# Designing a nanobody against a Bacillales histidine kinase

The target, a histidine kinase from Bacillales or possibly one domain of it: MDQAQKQEWYGQVASLCQSKAEEFAMLGYENVTAEEVWECVVSSYKEFPPLHRLVNDVLSLKPNKYMNYLMIQMYKNS

The starting binder, a nanobody of 120 residues: EVQVVESGGGLVQPGGSLRLSCAASGFTFSTSIYLLGWYRQAPGNQHERVAIIISAGMINYPDSVKGRFTISRDNAKNTGYLQMNSLKSEDTAVYYCAALVRGGGWKSYWGQGTQVTVSS

A model of the two together, with the target as the first chain:
Amino acid sequence: MDQAQKQEWYGQVASLCQSKAEEFAMLGYENVTAEEVWECVVSSYKEFPPLHRLVNDVLSLKPNKYMNYLMIQMYKNS
Amino acid sequence: EVQVVESGGGLVQPGGSLRLSCAASGFTFSTSIYLLGWYRQAPGNQHERVAIIISAGMINYPDSVKGRFTISRDNAKNTGYLQMNSLKSEDTAVYYCAALVRGGGWKSYWGQGTQVTVSS
């Protein structure tokens, strides 16, 4: 995924990612940032989706899916 | 470079308890442990996740150990712990500590393992 294009897309949903991070914190999942929400959501994309799909994927992200993402990073980056 | 070293393994009877420690060192200005995990491997088996922790509110256990094992971490000491209670013969394995570190990207570090044997 092109880094410049990825940055442009993040700019469009950054406030939404921040709101998701705050939602996680209210549920007791502290130390999750907007940038980490973003990286988790886009990690599965081969191509940039339509904006409505990106928005839905940020809104629907749950703590267990985030934890699964991190468990994948544990093995992938050893 | 970050290193992780496990300790606290040993021989214990069924129903007994052990506490494993995971000491992490070798940090630079730009690195810190993001996620700490315990994994195990018995002979002939694949790695099995035992516990992971990011924070007090972000902990994960598989059903096989839920209610018996407790993971914790002391961020000031860069040390993690696994309290293992009500041990069963099925818990016999080499236990590995792993740290997921965030710097310019994700990097994981794995210890050499500590043997836990549950036998009468």
């Amino acid at each position: 995924m092109d880094q410049a294009q990825k940055q442009e897309w993040y700019g469009q949903v950054a406030s939404l990612c921040q709101s998701k991070a705050e939602e996680f914190a209210m549920l007791g999942y502290e130390n999750v940032t907007a940038e980490e929400v973003w990286e988790c959501v886009v990690s599965s994309y081969k191509e940039f989706p339509p904006l409505h799909r990106l928005v839905n994927d940020v809104l629907s992200l749950k703590p267990n899916k985030y934890m699964n993402y991190l468990m994948i990073q544990m093995y992938k980056n050893s | 470079e970050v290193q992780v070293v496990e300790s606290g393994g040993g021989l214990v009877q069924p129903g007994g308890s052990l506490r494993l420690s995971c000491a992490a060192s070798g940090f630079t200005f730009s690195t810190s442990i993001y996620l700490l995990g315990w994994y195990r491997q018995a002979p002939g088996n694949q790695h099995e996740r035992v516990a992971i922790i990011i924070s007090a509110g972000m902990i994960n256990y598989p059903d096989s150990v839920k209610g018996r094992f407790t993971i914790s971490r002391d961020n000031a000491k860069n040390t993690g712990y696994l309290q293992m209670n009500s041990l069963k013969s099925e818990d016999t394995a080499v236990y590995y500590c792993a740290a997921l570190v965030r710097g310019g990207g994700w990097k994981s570090y794995w210890g050499q393992g500590t043997q836990v044997t549950v036998s009468s």

The site is mostly helical. Target Met67, Leu70, Met71 and Met74 form a hydrophobic surface, bordered by Tyr29 and Asn31 in a loop, the acidic Glu36 and Glu39, and the polar Gln73 and Asn77. The nanobody meets it with all three CDR loops and several framework residues. Numbering is sequential along each chain and follows no antibody scheme.

All structures and effects on binding here are computed, not measured. Each trial changes the template, meaning the best binder so far.

## Trial 1

Is predicted binding lower or higher after Ser55Tyr, Arg102Asn and Trp106Val?

Result: Lower, so the starting design remains the template. In its CDR3, Arg102 forms a salt bridge with target Glu36, while Trp106 hydrogen-bonds to target Tyr69 and lies against Leu70, Gln73 and Asn77. Losing that charge and ring may hurt, as may adding bulk at position 55 in CDR2, but the variant has no reliable pose to show which.

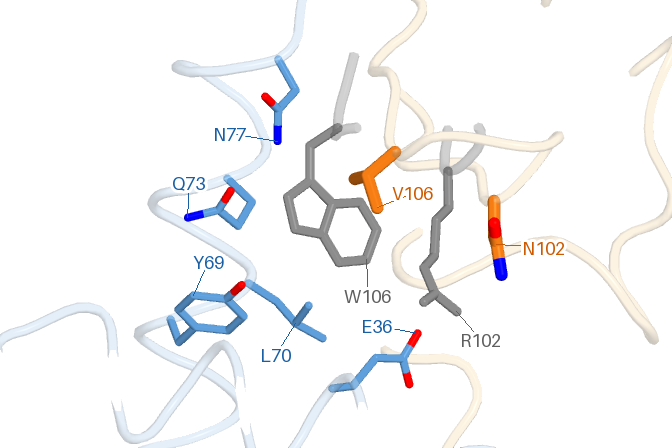
Trp106Val and Arg102Asn, with old side chains in gray, new ones in orange, and target Glu36, Tyr69, Leu70, Gln73 and Asn77 in blue. The close-ups each come from a single predicted structure, whose polar contacts are dashed; the text counts only contacts that most of the models share.

## Trial 2

Are Leu35Trp and Ile59Tyr likely to hurt the interaction?

Result: Yes, they are predicted to hurt it badly. Binder Leu35 in CDR1 rests on target Leu70 and Met74, where tryptophan may be too large. Binder Ile59 in CDR2 only grazes target Met67, making it the less likely cause, though the variant cannot be placed with confidence.

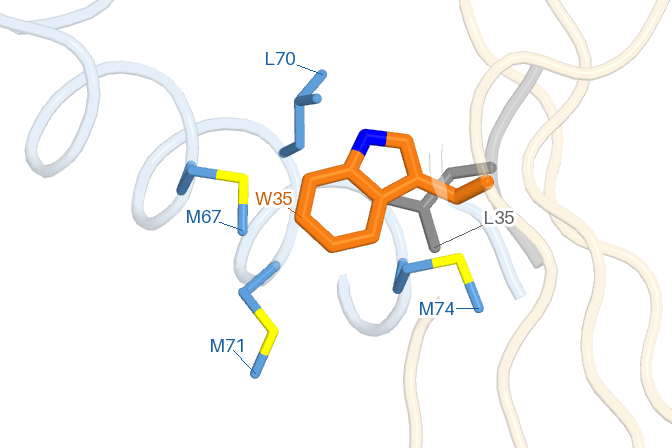
Leu35Trp beside target Met67, Leu70, Met71 and Met74.

## Trial 3

Judge the variant with Gly37Arg, Met58Gly and Leu100Val: does binding drop?

Result: Yes, predicted binding drops sharply. Binder Met58 in CDR2 touches target Tyr29 and Met67, and Leu100 in CDR3 covers target Leu70, Gln73 and Met74. Trimming both probably sacrifices hydrophobic contact, while arginine adds bulk and charge at a CDR1 position with no steady partner. No dependable pose emerges.

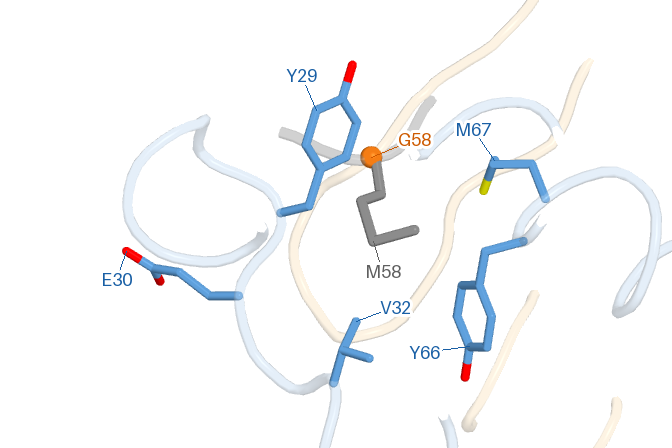
Met58Gly laid onto the template's pose, with target Tyr29, Tyr66 and Met67.

## Trial 4

Does Ile54Ala improve or worsen binding?

Result: It improves predicted binding, and the variant becomes the template. Binder Ile54 in CDR2 presses against target Met67 and Leu70, which alanine hardly reaches. Binder Leu35 gains contact with target Met71, while binder Arg102 loses its salt bridge to target Glu36. The contacts alone do not explain the gain; perhaps the branched isoleucine keeps the surfaces from settling together.

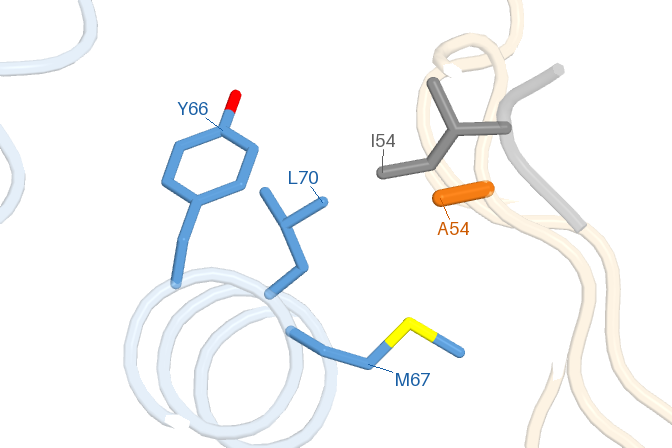
Ile54Ala beside target Tyr66, Met67 and Leu70.

## Trial 5

With Ala54Asn, Ser55Gln and Gly103Leu, does the nanobody bind less or more avidly than the template?

Result: More avidly, by prediction, and all three changes are carried forward. Binder Asn54 restores contact with target Met67 and Leu70. Where binder Ser55 offers only a backbone hydrogen bond to target Asn31, the longer Gln55 bonds to that residue's backbone and to target Glu36 and Tyr66. An amide both donates and accepts hydrogen bonds, which plausibly suits this polar corner. Leu103 in CDR3 makes no steady contact. This trial alone cannot divide the credit.

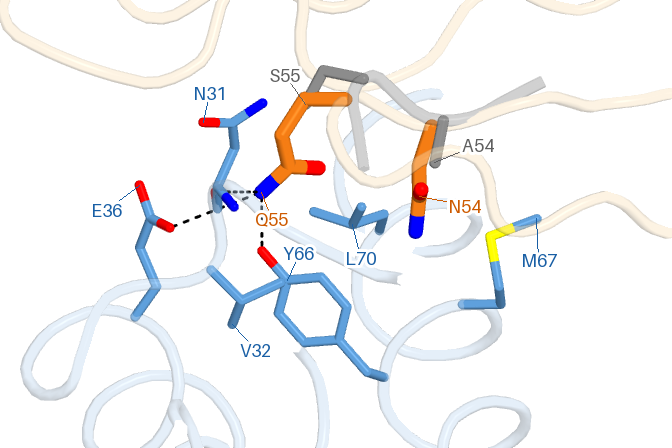
Ser55Gln and Ala54Asn with target Asn31, Glu36, Tyr66, Met67 and Leu70.

## Trial 6

Is computed binding lower or higher after Gly57Ala and Leu100Phe?

Result: Much lower, and the template stands. Binder Leu100 fits against target Leu70, Gln73 and Met74, where a rigid ring may lack room. Gly57 in CDR2 only brushes target Tyr29, but may allow a turn that alanine resists. Without a trustworthy pose, both explanations stay open.

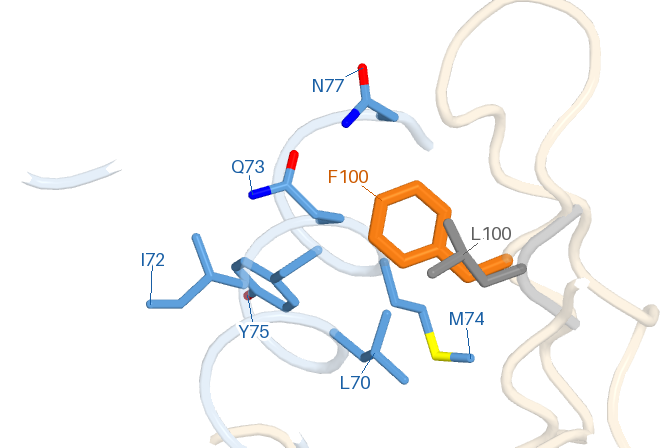
Leu100Phe laid onto the template's pose, with target Leu70, Gln73 and Met74.

## Trial 7

Would Leu35Val and Leu100Thr be expected to hurt the interaction?

Result: Yes, the predicted damage is severe. Together these binder leucines cover target Met67, Leu70, Met71, Gln73 and Met74. Both replacements are shorter and branch near the backbone, and threonine adds a hydroxyl, so they probably cover this greasy surface poorly. The variant finds no convincing placement.

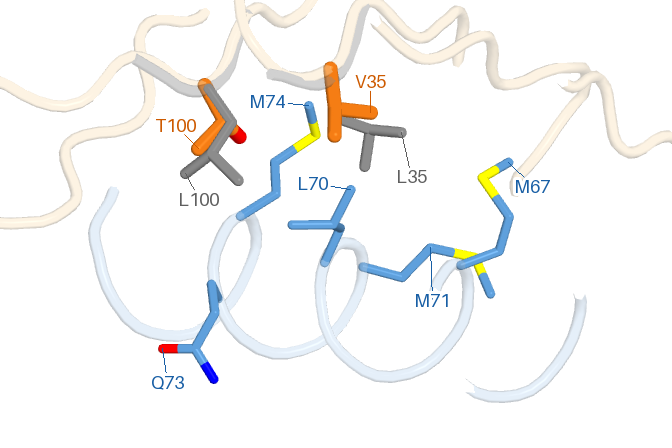
Leu35Val and Leu100Thr laid onto the template's pose, with target Met67, Leu70, Met71 and Met74.

## Trial 8

Consider Leu100Val with Trp106Pro: does binding drop?

Result: Yes, modelled binding drops steeply. The nanobody adopts a different pose, with Val100 on target Leu70 and Met71 and away from Gln73 and Met74. Binder Pro106 meets target Glu36 and Leu70, and the tryptophan's hydrogen bond to target Tyr69 is gone. Smaller side chains and proline's constrained backbone may prevent CDR3 from sitting as before.

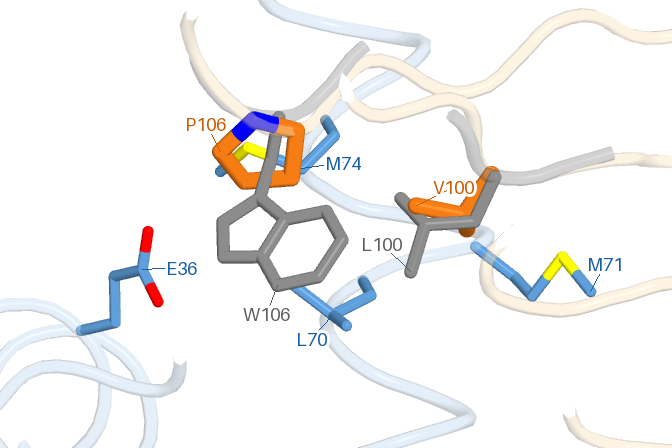
Trp106Pro and Leu100Val with target Glu36, Leu70, Met71 and Met74, the old binder laid onto the new pose.

## Trial 9

Do Tyr34Asp and Ala56Asn improve or worsen binding?

Result: They greatly worsen predicted binding. Tyr34 in CDR1 lies against target Glu36 and hydrogen-bonds to it; aspartate does neither and may be repelled. In CDR2, Asn56 only skims target Tyr29, which alanine contacts well. Binder Gln55 also loses target Asn31, and framework Tyr39 loses target Met74.

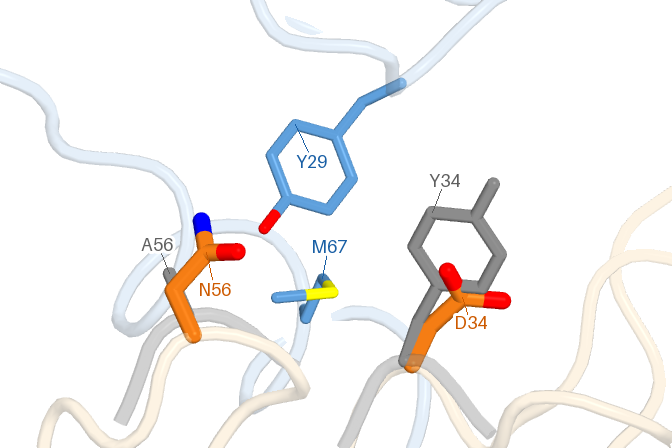
Ala56Asn and Tyr34Asp with target Tyr29 and Met67, the old binder laid onto the new pose.

## Trial 10

Does the Ile33Leu variant bind less or more avidly than the template?

Result: About equally avidly in the prediction, so the template is unchanged. Leu33 in CDR1 reaches target Glu36, and binder Arg102 regains its salt bridge there. However, binder Tyr34 loses its hold on that glutamate and Leu35 loses target Met71. The gains and losses appear to cancel.

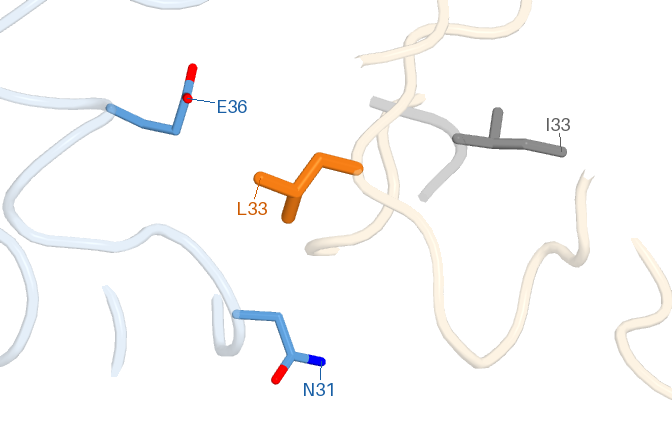
Ile33Leu with target Asn31 and Glu36, the old binder laid onto the new pose.

## Trial 11

Is predicted binding lower or higher after Leu35Asp, Leu36Lys and Trp106Tyr?

Result: Far lower, with no reliable pose. Binder Leu35 sits among target Met67, Leu70, Met71 and Met74, where burying aspartate's charge should be costly. Binder Leu36 has no steady target contact, but lysine there could disturb the fold. The effect of the smaller ring at binder position 106 cannot be separated from these.

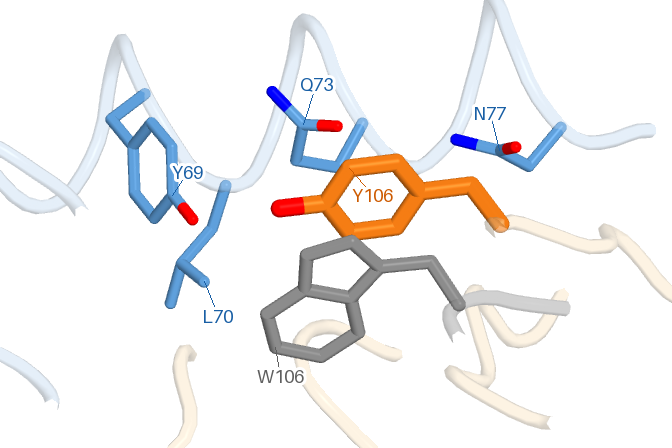
Trp106Tyr laid onto the template's pose, with target Tyr69, Leu70, Gln73 and Asn77.

## Trial 12

Are Tyr34Asn and Leu35Gln likely to hurt the interaction?

Result: Yes, a large loss is predicted. Asparagine may be too short to replace binder Tyr34 against target Glu36. Glutamine at binder position 35 would bring an amide onto the target's methionine-rich surface, which may reject even uncharged polar groups. The variant's placement is too uncertain to confirm either idea.

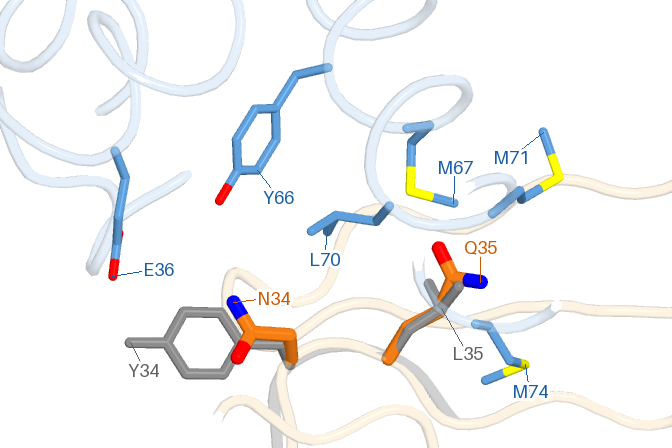
Leu35Gln and Tyr34Asn laid onto the template's pose, with target Glu36, Met67, Leu70, Met71 and Met74.

## Trial 13

Judge the Gln55Ser variant: does binding drop?

Result: Yes, computed binding drops, so Gln55 stays. Serine scarcely reaches target Asn31 and loses the hydrogen bonds to its backbone and to target Glu36 and Tyr66. Binder Asn54 also loses target Leu70, while binder Met58 trades target Phe24 and Tyr66 for Asn64. This lone reversal shows that glutamine matters to the prediction, probably by anchoring CDR2.

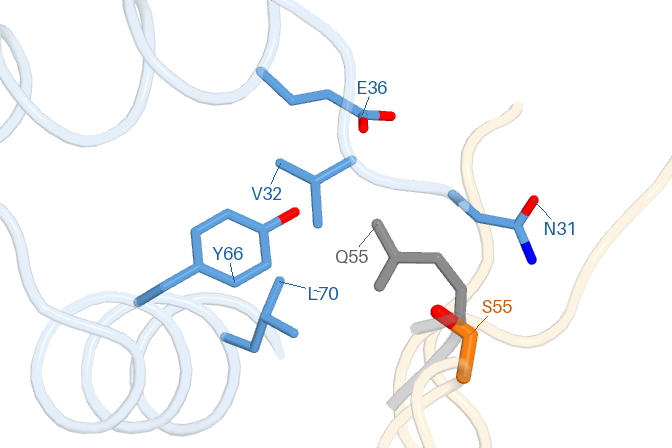
Gln55Ser with target Asn31, Glu36 and Tyr66.

## Trial 14

Do Ile33Leu and Trp106Tyr improve or worsen binding?

Result: They improve predicted binding, and both enter the template. Binder Tyr106 keeps contact with target Gln73 and Asn77 but gives up Tyr69 and Leu70, and binder Leu33 has no steady contact. Binder Arg102 gains a salt bridge to target Glu39, while Ser108 and Trp110 lose some contacts at the target's C-terminal end.

Since Ile33Leu alone looks neutral, tyrosine is the likelier source of the gain, although the two may cooperate. Its smaller ring and hydroxyl may suit this polar edge, but the contacts do not clearly explain the improvement.

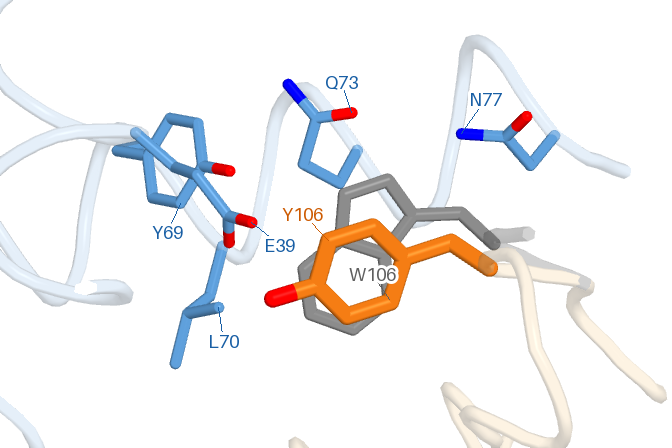
Trp106Tyr with target Glu39, Tyr69, Leu70, Gln73 and Asn77.

## Trial 15

With Ile52Val, Tyr106Thr and Ser108Gly, does the nanobody bind less or more avidly than the template?

Result: Far less avidly, as modelled. Val52 in CDR2 loses target Met67 and Met71, and Thr106 in CDR3 loses target Gln73 and Asn77. Binder Gly108 lacks serine's hydrogen bonds to the backbone of target Met74 and Asn77. Shrinking three residues seems to loosen both the middle and the edge of the interface.

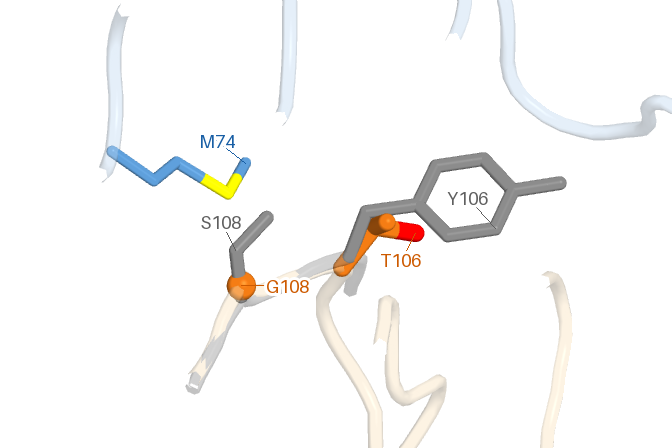
Ser108Gly and Tyr106Thr with target Met74, the old binder laid onto the new pose.

## Trial 16

Is expected binding lower or higher after Asn54Thr and Tyr106Arg?

Result: Much lower. The new contacts look attractive: binder Arg106 forms a salt bridge with target Glu36 and hydrogen bonds with Tyr69, Gln73 and Asn77, and binder Thr54 bonds to target Tyr29. Yet position 54 leaves target Leu70, and binder Leu35, Tyr39 and Gln55 lose their links to target Met67, Met74 and the Asn31 backbone, respectively. New polar bonds, which compete with water, may not repay that disruption.

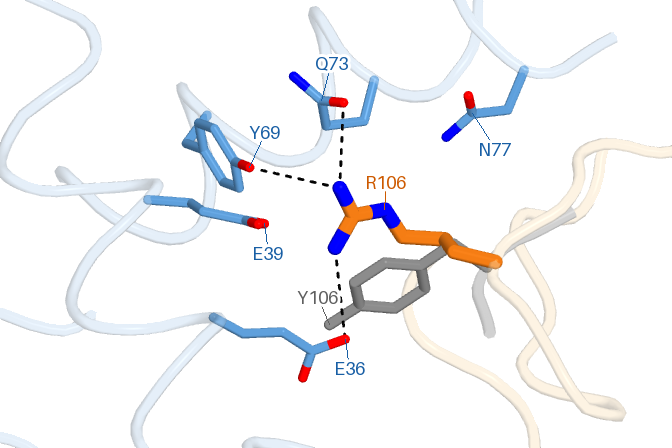
Tyr106Arg with target Glu36, Tyr69, Gln73 and Asn77, the old binder laid onto the new pose.

## Trial 17

Would Gln55Leu, Ala56Leu and Met58Gln be likely to hurt the interaction?

Result: Yes, they are predicted to hurt it greatly. The pose shifts, with binder Leu55 and Leu56 both against target Tyr29 and the hydrogen bonds of Gln55 gone. Binder Met58 nestles among target Phe24, Tyr29, Pro63, Tyr66 and Met67, whereas Gln58 makes only a backbone hydrogen bond to target Asn64. Exchanging polar and nonpolar character in CDR2 probably mismatches both patches.

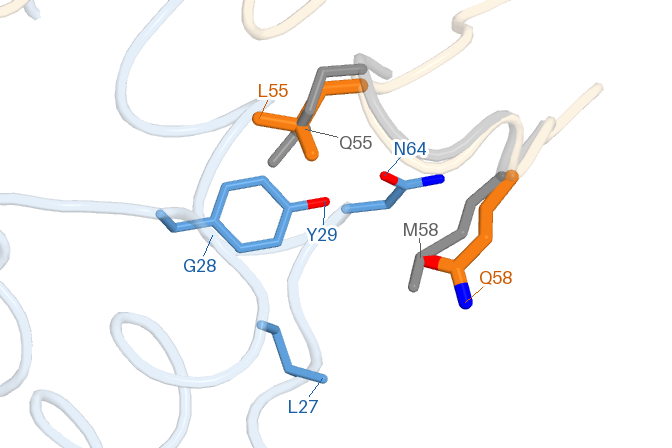
Gln55Leu and Met58Gln with target Tyr29 and Asn64, the old binder laid onto the new pose.

## Trial 18

Consider Ala56Val, Tyr106Ser and Ser108Thr: does binding drop?

Result: Yes, predicted binding falls a long way. Serine at binder position 106 removes the ring lying on target Gln73 and Asn77. Binder Val56 and Thr108 add branching where small residues meet target Tyr29 and Met74, respectively, and may crowd them. No firm pose is available to tell these causes apart.

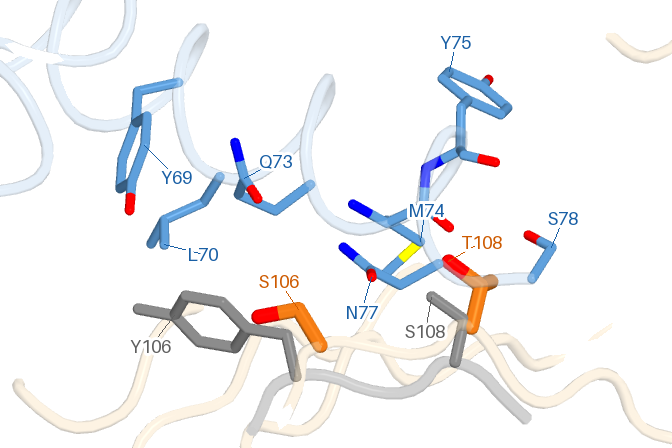
Ser108Thr and Tyr106Ser laid onto the template's pose, with target Gln73, Met74, Asn77 and Ser78.

## Trial 19

Do Tyr34Phe, Ile52Asn and Tyr106Glu improve or worsen binding?

Result: They worsen computed binding severely and leave the pose uncertain. Binder Phe34 lacks a hydroxyl to offer target Glu36, and Asn52 would put a polar group against target Met67 and Met71. Binder Glu106 replaces a ring with a negative charge at a site that already has acidic residues. Any of these could contribute.

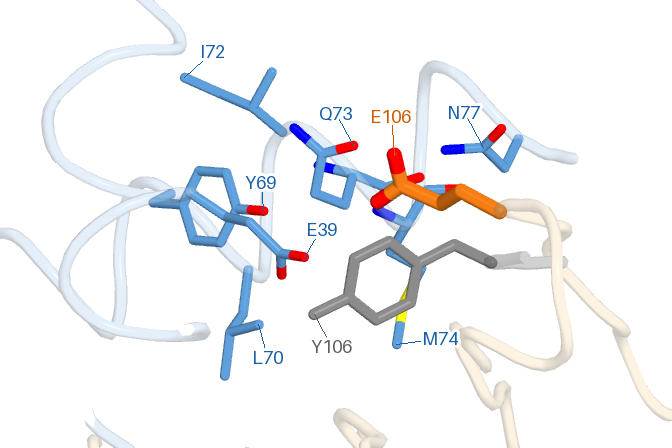
Tyr106Glu laid onto the template's pose, with target Glu39, Tyr69, Gln73 and Asn77.

## The resulting design

The best design overall comes from trial 14: EVQVVESGGGLVQPGGSLRLSCAASGFTFSTSLYLLGWYRQAPGNQHERVAIINQAGMINYPDSVKGRFTISRDNAKNTGYLQMNSLKSEDTAVYYCAALVRLGGYKSYWGQGTQVTVSS

It differs from the start by Ile33Leu, Ile54Asn, Ser55Gln, Gly103Leu and Trp106Tyr. It is predicted to bind far better, and its interface is modelled with confidence.

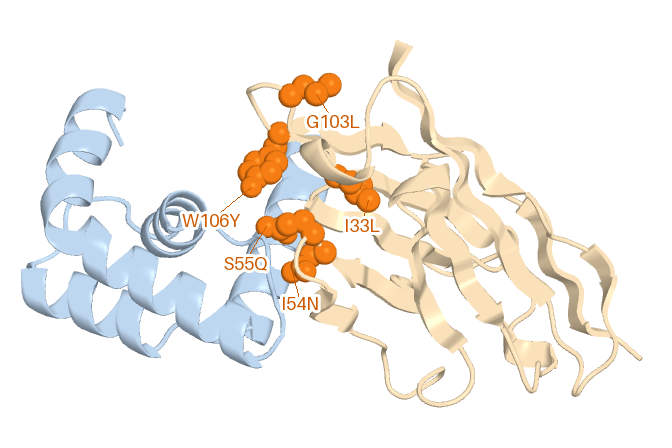
The whole final complex, with the target in pale blue, the binder in pale orange and side chains that differ from the start as orange spheres.

## What does this target want from a binder?

The predictions favor medium-sized hydrophobic side chains at the center. Binder Leu35, Ile52 and Leu100 cover target Met67, Leu70, Met71 and Met74, supported by framework Tyr39, Arg49 and Trp110. The flexible binder Met58 fits among target Phe24, Tyr29 and Tyr66.

Around that center they favor polar groups with enough reach. The clearest case is binder Gln55, which links target Asn31, Glu36 and Tyr66. The best design also has Tyr34 bonded to target Glu36, Arg102 paired with target Glu39, and Ser108 bonded to the target backbone. On the binder, tyrosine appears preferable to tryptophan at 106, alanine or asparagine to isoleucine at 54, and positions 56 and 57 stay small.

Designs fare poorly in the predictions when they resize the central leucines, put polar groups on the hydrophobic surface, bring an acid toward target Glu36, shorten binder Gln55 or remove the aromatic ring at 106. Apart from the one about Gln55, these cautions rest on combined changes, so they are less certain for any single residue.